Q: The target is NADH-quinone oxidoreductase subunit E from Pseudomonadota.

Target sequence: MTESTTTQTVQTIIAELKDKQGALLPILHSIQDALGYIPADSVPAIAQELNLSRAEVHGVISFYHYFRDTPAGKHTVHLCRAESCQSMGSNALEAHVKAKLGIDYHETTADGQFSLEPVYCLGNCACSPAMQIDEEIYGRVSAESFDDIINDLGADA

Starting minibinder: SLELFKALFDRALQELDVDRMTRIMLRAKALAARDPRYARMVEGMRQIAQMLMYEYAESGGSEEYLRRFARENRAELMRILEREIARQ

Here is the predicted structure of the unmutated complex.
Amino acid sequence: MTESTTTQTVQTIIAELKDKQGALLPILHSIQDALGYIPADSVPAIAQELNLSRAEVHGVISFYHYFRDTPAGKHTVHLCRAESCQSMGSNALEAHVKAKLGIDYHETTADGQFSLEPVYCLGNCACSPAMQIDEEIYGRVSAESFDDIINDLGADA
Amino acid sequence: SLELFKALFDRALQELDVDRMTRIMLRAKALAARDPRYARMVEGMRQIAQMLMYEYAESGGSEEYLRRFARENRAELMRILEREIARQ
Repeated sequence: MTESTTTQTVQTIIAELKDKQGALLPILHSIQDALGYIPADSVPAIAQELNLSRAEVHGVISFYHYFRDTPAGKHTVHLCRAESCQSMGSNALEAHVKAKLGIDYHETTADGQFSLEPVYCLGNCACSPAMQIDEEIYGRVSAESFDDIINDLGADA
Repeated sequence: SLELFKALFDRALQELDVDRMTRIMLRAKALAARDPRYARMVEGMRQIAQMLMYEYAESGGSEEYLRRFARENRAELMRILEREIARQ
């Protein structure tokens, strides 16, 4: 007779949003905002309430790489991949970040501390190369300053 | 054709009709096995969709903000699609 808080959260979100035009993405966003990921067992309920196939719901989740099927790490590193940032040397920073963390985009470090995700802004970053970790924005990030930031965040584990 | 998919996606983006955008992307993906230009188009659509989701999340889930963002930046967003299709 145990009812999961996760199940209640999902059902509440679906009930509140299912009548909106284009409700699938708002529902998925709200679920991920509340739970940190999209539980696989929520897909049948979403599909049923929106009159979509499970394959269509899975297709959206997998196509929009924003959505996660597992909880994110304690911290999420967002690297700007905009064209203006790439021309300012963010490709070298990207290579360093992947090597330092030992992961690629959409992956989480084995110790659960860091996830790595791309972000695509429209080129108004004045502080390239830029990254955002959680809610903090860092500009003119170097390999050395990235290592310092990660070491500080990891030490607070 | 590629031009038809582009026009349909552009119209769906202009209205921020997410369900239609998704169906267009999935149909283009089904053609990608036969024609690499559709694979490139799908990649462009995916980049646009990810930008929209990020803006939506950063706004705290504001549909009004996202509609304005998409409307004001539509030409730049569609340029991403054109650039991906044109890649060799």

A: All structures and binding effects here are predictions from modelled interfaces, not measurements.

Q: Does changing the binder's Ala49 to Leu, in helix 3, improve recognition? The starting design has no reliable placement, so Ala49 has no known partners.

A: No, predicted recognition worsens. The variant has no reliable placement either, so contacts cannot explain why.

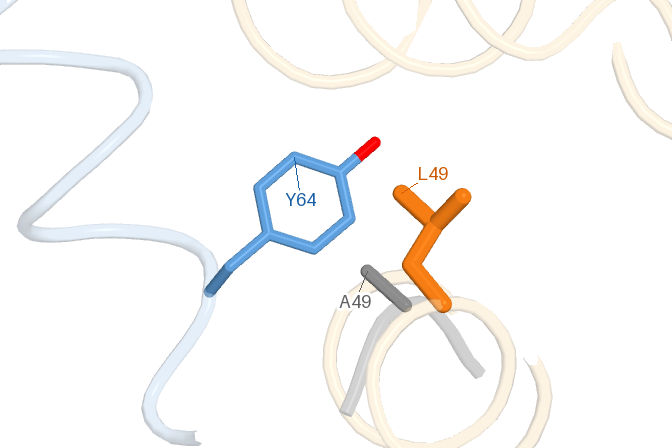
Ala49 to Leu near target Tyr64, with the old side chain gray, the new one orange and the target's residues blue. Here and below, any dashes link polar atoms that lie close in one sampled model; the text counts only contacts that most of the models share.

Q: In which direction does Asp19 to Tyr, in the binder's helix 2, push binding? Asp19 also has no known partners.

A: Upward, by prediction, and this becomes the best design so far. The binder now settles on the target, with Tyr19 against target Leu24, Leu52 and Val60. An aromatic ring probably suits that greasy patch better than a charge.

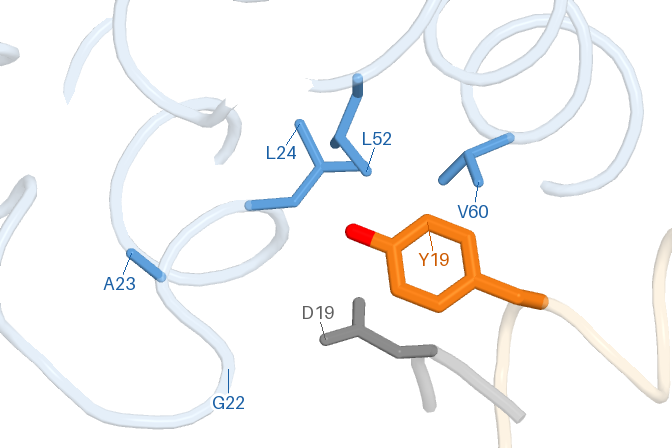
Asp19 to Tyr, with target Leu24, Leu52 and Val60.

Q: On this new background, the binder's Ala49 touches target Phe63 and Tyr64. If I drop Ala49 to Leu from the panel, do I miss a better binder?

A: No, predicted binding declines. The placement becomes uncertain again, perhaps because the larger side chain lacks room here.

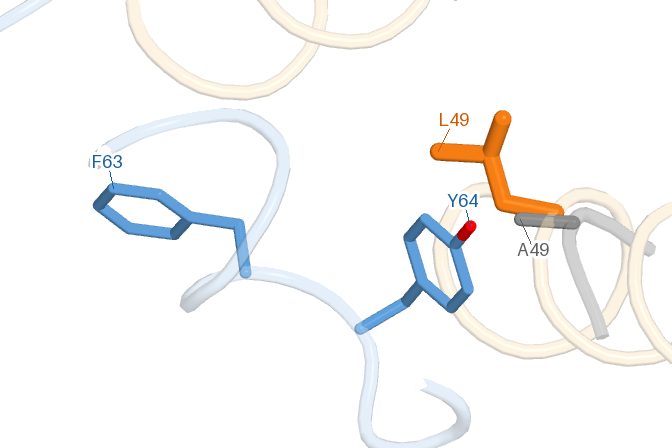
Ala49 to Leu, with target Phe63 and Tyr64.

Q: Is Ala49 to Leu together with Met25 to Gly and Tyr56 to Trp a gain or a loss? Besides Ala49's contacts, the binder's Met25 lies against target Phe63, and its Tyr56 against target Leu25 and His29.

A: A predicted gain, and all three are carried forward. Leu49 rests on target Phe63 and Tyr64, Gly25 only grazes Phe63, and Trp56 meets target Pro26 and His29. The binder's Thr22 gains a hydrogen bond to target Tyr64, and its Leu26 reaches target Gly59 and Phe63. Removing the methionine may make room for Leu49, though no substitution can be credited alone.

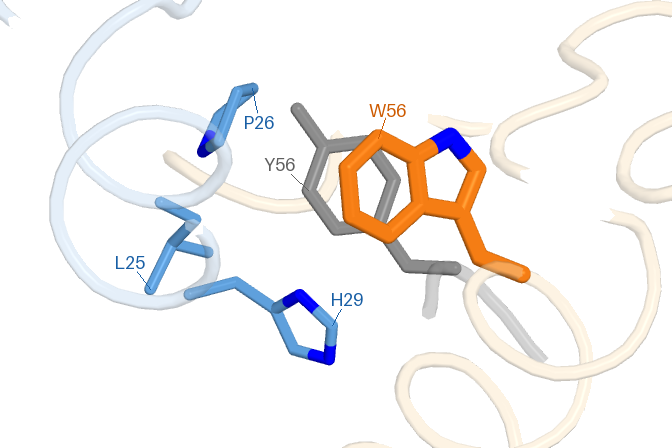
Tyr56 to Trp, with target Leu25, Pro26 and His29.

Q: Does Leu49 to Arg, at that same contact with target Phe63 and Tyr64, improve recognition?

A: No, predicted recognition worsens sharply, and the binder loses its defined position. A long, charged side chain probably fits poorly in this tight aromatic site.

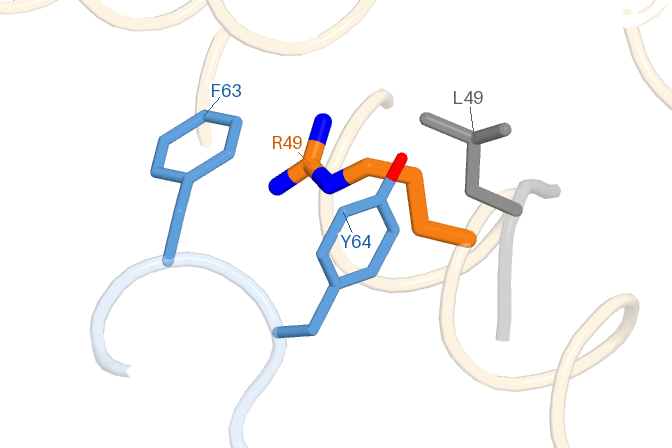
Leu49 to Arg, with target Phe63 and Tyr64.

Q: Which way does Arg87 to Leu push binding? Arg87, in the binder's tail, just brushes target Glu83.

A: Nowhere; predicted binding stays about level, so the substitution is not kept. Leu87 has no lasting target contact, suggesting that the original one matters little.

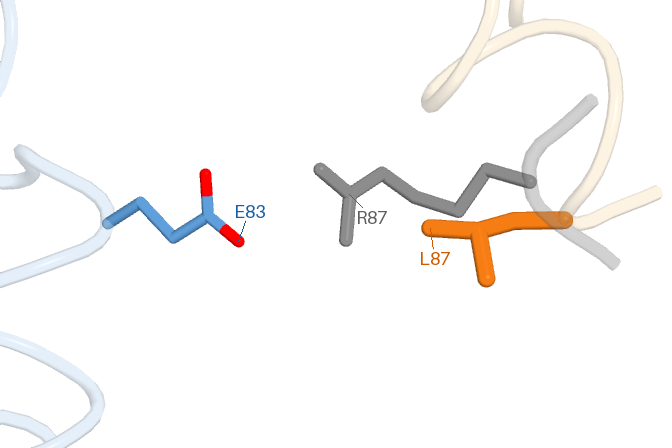
Arg87 to Leu, with target Glu83.

Q: The binder's Gly25, in helix 2, only grazes target Phe63. Would skipping Gly25 to Leu mean missing a better binder?

A: No, predicted binding falls steeply, with no dependable placement. Methionine is tolerated here alongside Ala49, so the likely problem is crowding when binder positions 25 and 49 are both bulky.

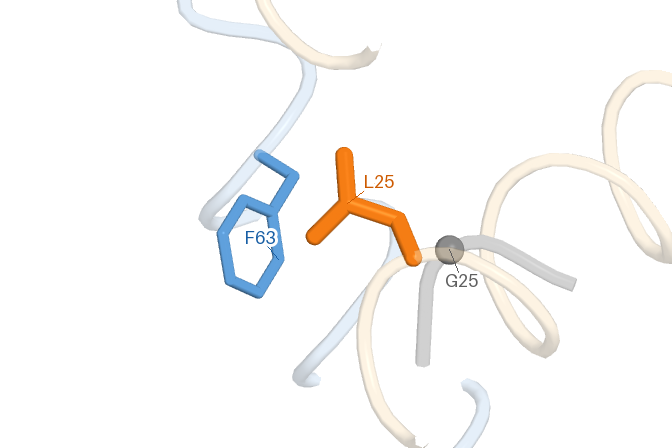
Gly25 to Leu, with target Phe63.

Q: Is Arg46 to Phe, in helix 3, a gain or a loss? The binder's arginine hydrogen-bonds to the backbone of target Phe63 and lies against Phe63 and His65.

A: Seemingly a loss, in the predictions. Phe46 touches target Phe63, Tyr64, His65 and Tyr120, but cannot make the hydrogen bond, and the binder's Thr22 loses contact with Phe63. Broader packing apparently does not replace that polar anchor.

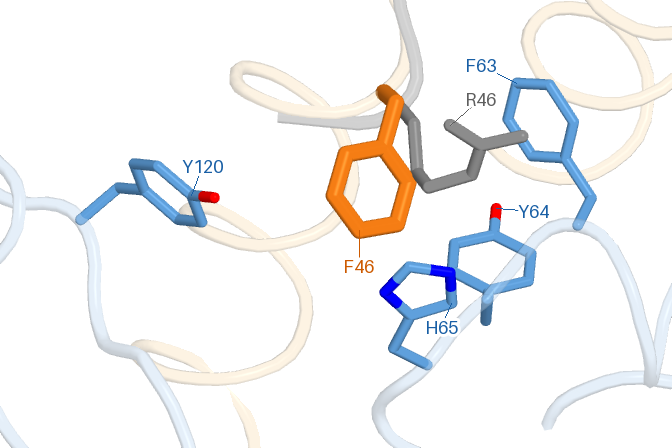
Arg46 to Phe, with target Phe63, Tyr64, His65 and Tyr120.

Q: Does Gln50 to Asp, also in helix 3, improve recognition? The binder's glutamine hydrogen-bonds to the backbone of target His65.

A: Yes, predicted recognition improves greatly, making this the best design so far. Asp50 hydrogen-bonds to the backbone of both target His65 and Tyr66 and nestles against them. Its short carboxylate is probably well placed to accept bonds from the loop's amide groups. The backbone of the binder's Met53 also gains a hydrogen bond to target His29.

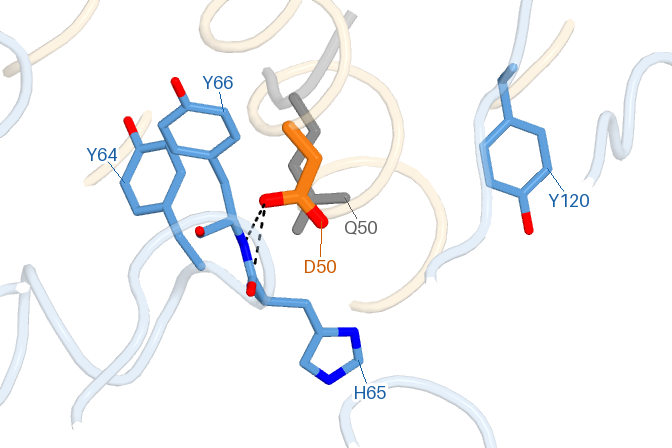
Gln50 to Asp, with target Tyr64, His65, Tyr66 and Tyr120.

Q: Where do Ala57 to Pro, Gly61 to Leu and Arg83 to Glu together push binding? The binder's Ala57 makes a backbone hydrogen bond to target His29, its loop residue Gly61 has no steady partner, and its Arg83 brushes target Glu83.

A: Predicted binding hardly moves, and none is kept. Pro57 only skims target His29, while Leu61 and the binder's new Glu83 make no lasting target contact. The binder's Met53 picks up target Leu25 and Phe67, possibly offsetting the lost bond.

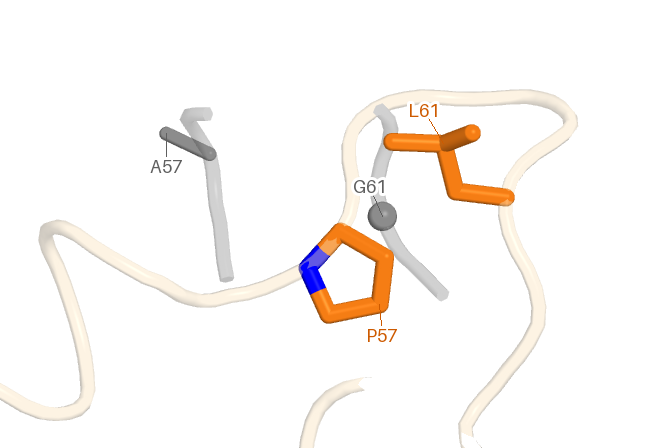
Ala57 to Pro and Gly61 to Leu, with the old binder laid onto the new pose and no target residue close enough to draw.

Q: Would I miss a better binder by dropping the variant with Leu26 to Asn, Ala57 to Leu and Leu77 to Asn? The binder's Leu26 covers target Gly59, Val60 and Phe63, Ala57 bonds to target His29, and Leu77 in helix 4 touches target Leu122.

A: No, predicted binding drops heavily and the placement becomes unreliable. Making two hydrophobic contact residues polar is a plausible cause, but Leu57 could also contribute.

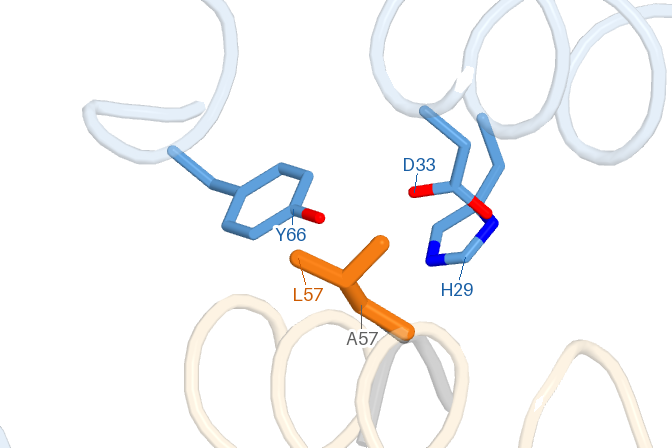
Ala57 to Leu, with the variant laid onto the earlier design's pose beside target His29, Asp33 and Tyr66.

Q: Is Asp50 to Leu a gain or a loss, given the binder aspartate's bonds to the backbone of target His65 and Tyr66?

A: A large predicted loss. Leu50 touches target Tyr66 and Tyr120, but its side chain cannot hydrogen-bond, and the binder's Met53 loses its bond to target His29. Comparing aspartate, glutamine and leucine suggests that this position depends on satisfying the loop's backbone.

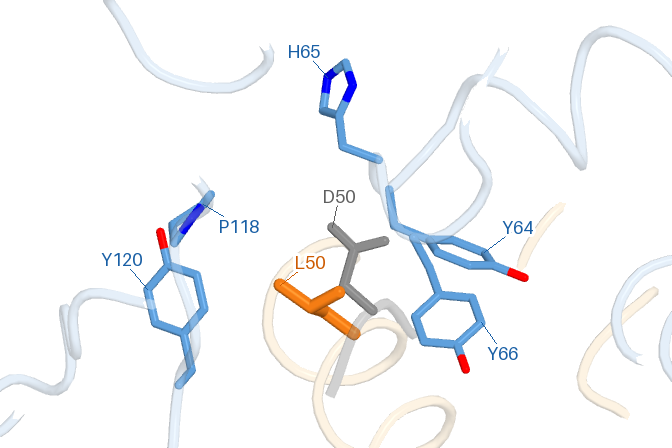
Asp50 to Leu, with target Tyr64, His65, Tyr66 and Tyr120.

Q: Does Ala57 to Pro alone improve recognition? The binder's alanine still has its backbone bond to target His29.

A: No, predicted recognition is essentially unaffected, so alanine stays. Again Pro57 skims His29, and the binder's Met53 gains target Leu25 and Phe67. The bond seems dispensable, or compensated by that packing.

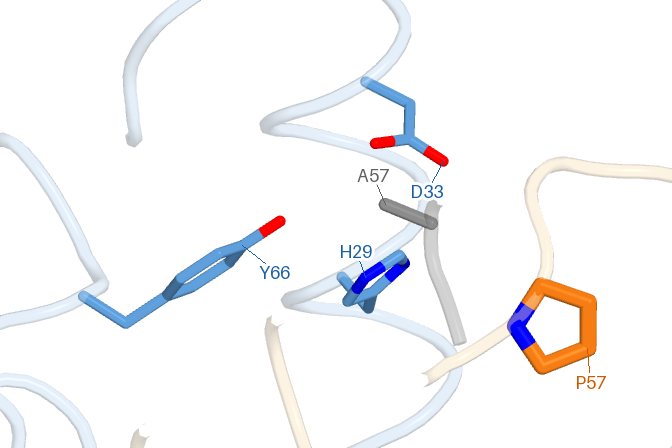
Ala57 to Pro, with target His29, Asp33 and Tyr66.

Q: In which direction do Arg23 to Asn, Leu26 to Met and Glu43 to Asp push binding? The binder's Arg23 has no steady partner, Leu26 covers target Gly59, Val60 and Phe63, and Glu43 brushes target His65.

A: Downward, by prediction. Met26 keeps the leucine's partners, neither Asn23 nor Asp43 holds a target contact, and the binder's Met53 loses its bond to target His29. These small shifts do not identify a culprit.

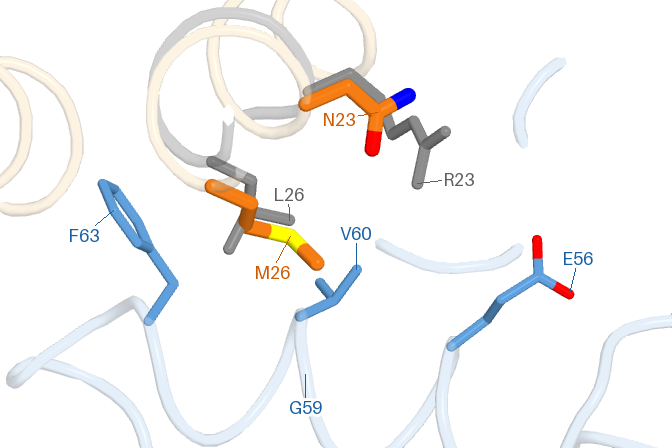
Leu26 to Met and Arg23 to Asn, with target Glu56, Gly59, Val60 and Phe63.

Q: Is there a better binder to miss in Leu26 to Ala, Met53 to Arg and Glu63 to Asp? Besides Leu26's patch, the binder's Met53 bonds to target His29 and touches His29, Tyr64 and Tyr66, and its Glu63 forms a salt bridge with target Lys20.

A: No, predicted binding is much weaker. Ala26 scarcely reaches target Phe63, Asp63 loses the salt bridge, and the binder's Thr22 loses its bond to target Tyr64. Arg53 touches the same residues as the methionine and hydrogen-bonds to target His29. The shortened side chains may be responsible, though the effects cannot be separated.

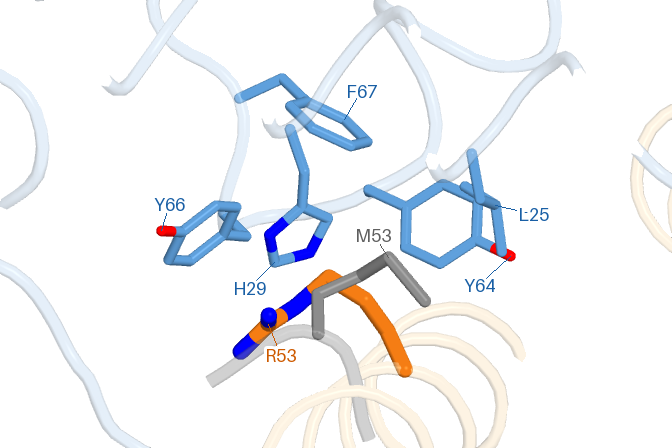
Met53 to Arg, with target Leu25, His29, Tyr64, Tyr66 and Phe67.

Q: Is Leu13 to Met a gain or a loss? Leu13, in the binder's helix 1, has no steady target contact.

A: Seemingly neither; it is a predicted wash and is not kept. Met13 also stays clear of the target, which probably explains the indifference.

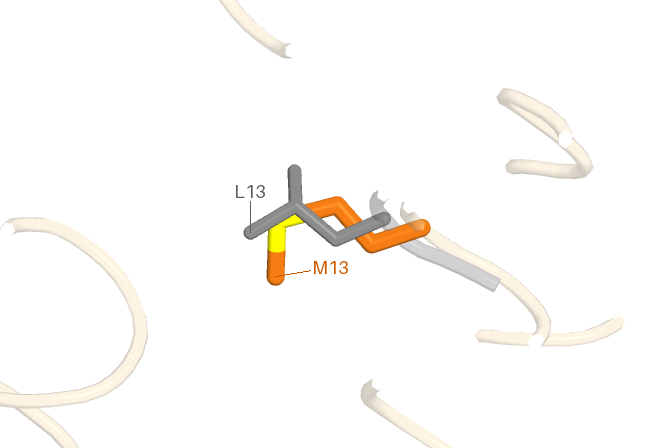
Leu13 to Met, with no target residue close enough to draw.

Q: Do Arg23 to Gln, Arg46 to Asp and Tyr54 to Trp improve recognition? The binder's Arg23 has no steady partner, Arg46 bonds to the backbone of target Phe63 and touches His65, and Tyr54 rests on target Val119.

A: No, predicted recognition worsens severely, leaving no trustworthy placement. Aspartate cannot donate the arginine's hydrogen bond, which fits the result with Phe46, but the bulkier Trp54 or Gln23 may share the blame.

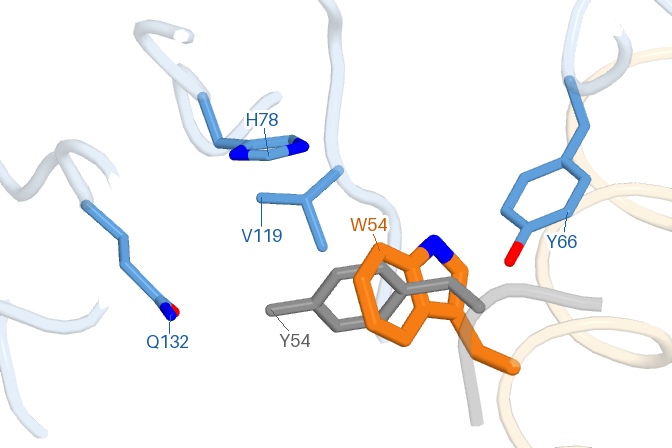
Tyr54 to Trp, with target Tyr66, His78, Val119 and Gln132.

Q: Which way do Gln47 to Lys, Tyr54 to Phe and Glu76 to Arg push binding? The binder's Gln47 touches target Tyr120, Tyr54 touches target Val119, and Glu76 in helix 4 touches target Leu122.

A: Upward, in the predictions, and all three are kept. Each retains its partner, while Phe54 adds target His78 and Arg76 hydrogen-bonds to the backbone of target Leu122. The binder's Glu58 also gains a bond to target Gln132. A snugger ring and new hydrogen bonds may both help, but no substitution is isolated.

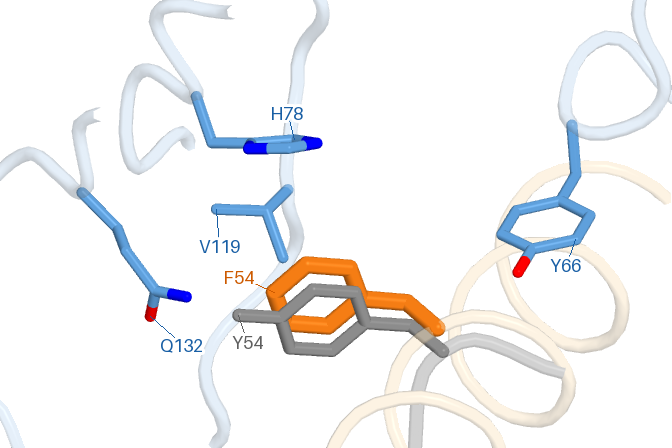
Tyr54 to Phe, with target Tyr66, His78, Val119 and Gln132.

Q: Which design is best overall?

A: That last variant, which has a confidently modelled interface and is predicted to bind far better than the start. It carries Asp19 to Tyr, Met25 to Gly, Gln47 to Lys, Ala49 to Leu, Gln50 to Asp, Tyr54 to Phe, Tyr56 to Trp and Glu76 to Arg.

Final sequence: SLELFKALFDRALQELDVYRMTRIGLRAKALAARDPRYARMVEGMRKILDMLMFEWAESGGSEEYLRRFARENRARLMRILEREIARQ

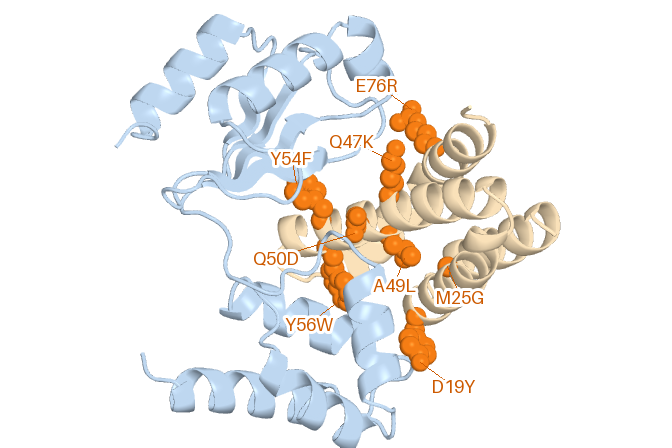
The final complex, with the target pale blue, the binder pale orange and side chains that differ from the start as orange spheres.

Q: What does this target want from a binder?

A: The predictions favor hydrogen bonds to the target's backbone from Phe63 to Tyr66, supplied by a short acceptor, binder Asp50, and a long donor, binder Arg46. Around these they favor hydrophobic cover: binder Tyr19 on target Leu24 and Leu25, binder Leu26 on target Gly59, Val60 and Phe63, and binder Leu49 on target Phe63 and Tyr64, with Gly25 apparently leaving room.

With less certainty, since they arrive in groups, they favor binder Trp56 by target Pro26 and His29, binder Phe54 by target His78 and Val119, and binder Arg76 at target Leu122.

They disfavor hydrophobic replacements at binder positions 46 and 50, arginine at 49, and bulk at both 25 and 49. Variants that shrink Leu26 or make it polar also fare badly, though always alongside other substitutions. The changes tried at binder positions 13, 61, 83 and 87 offer little predicted benefit.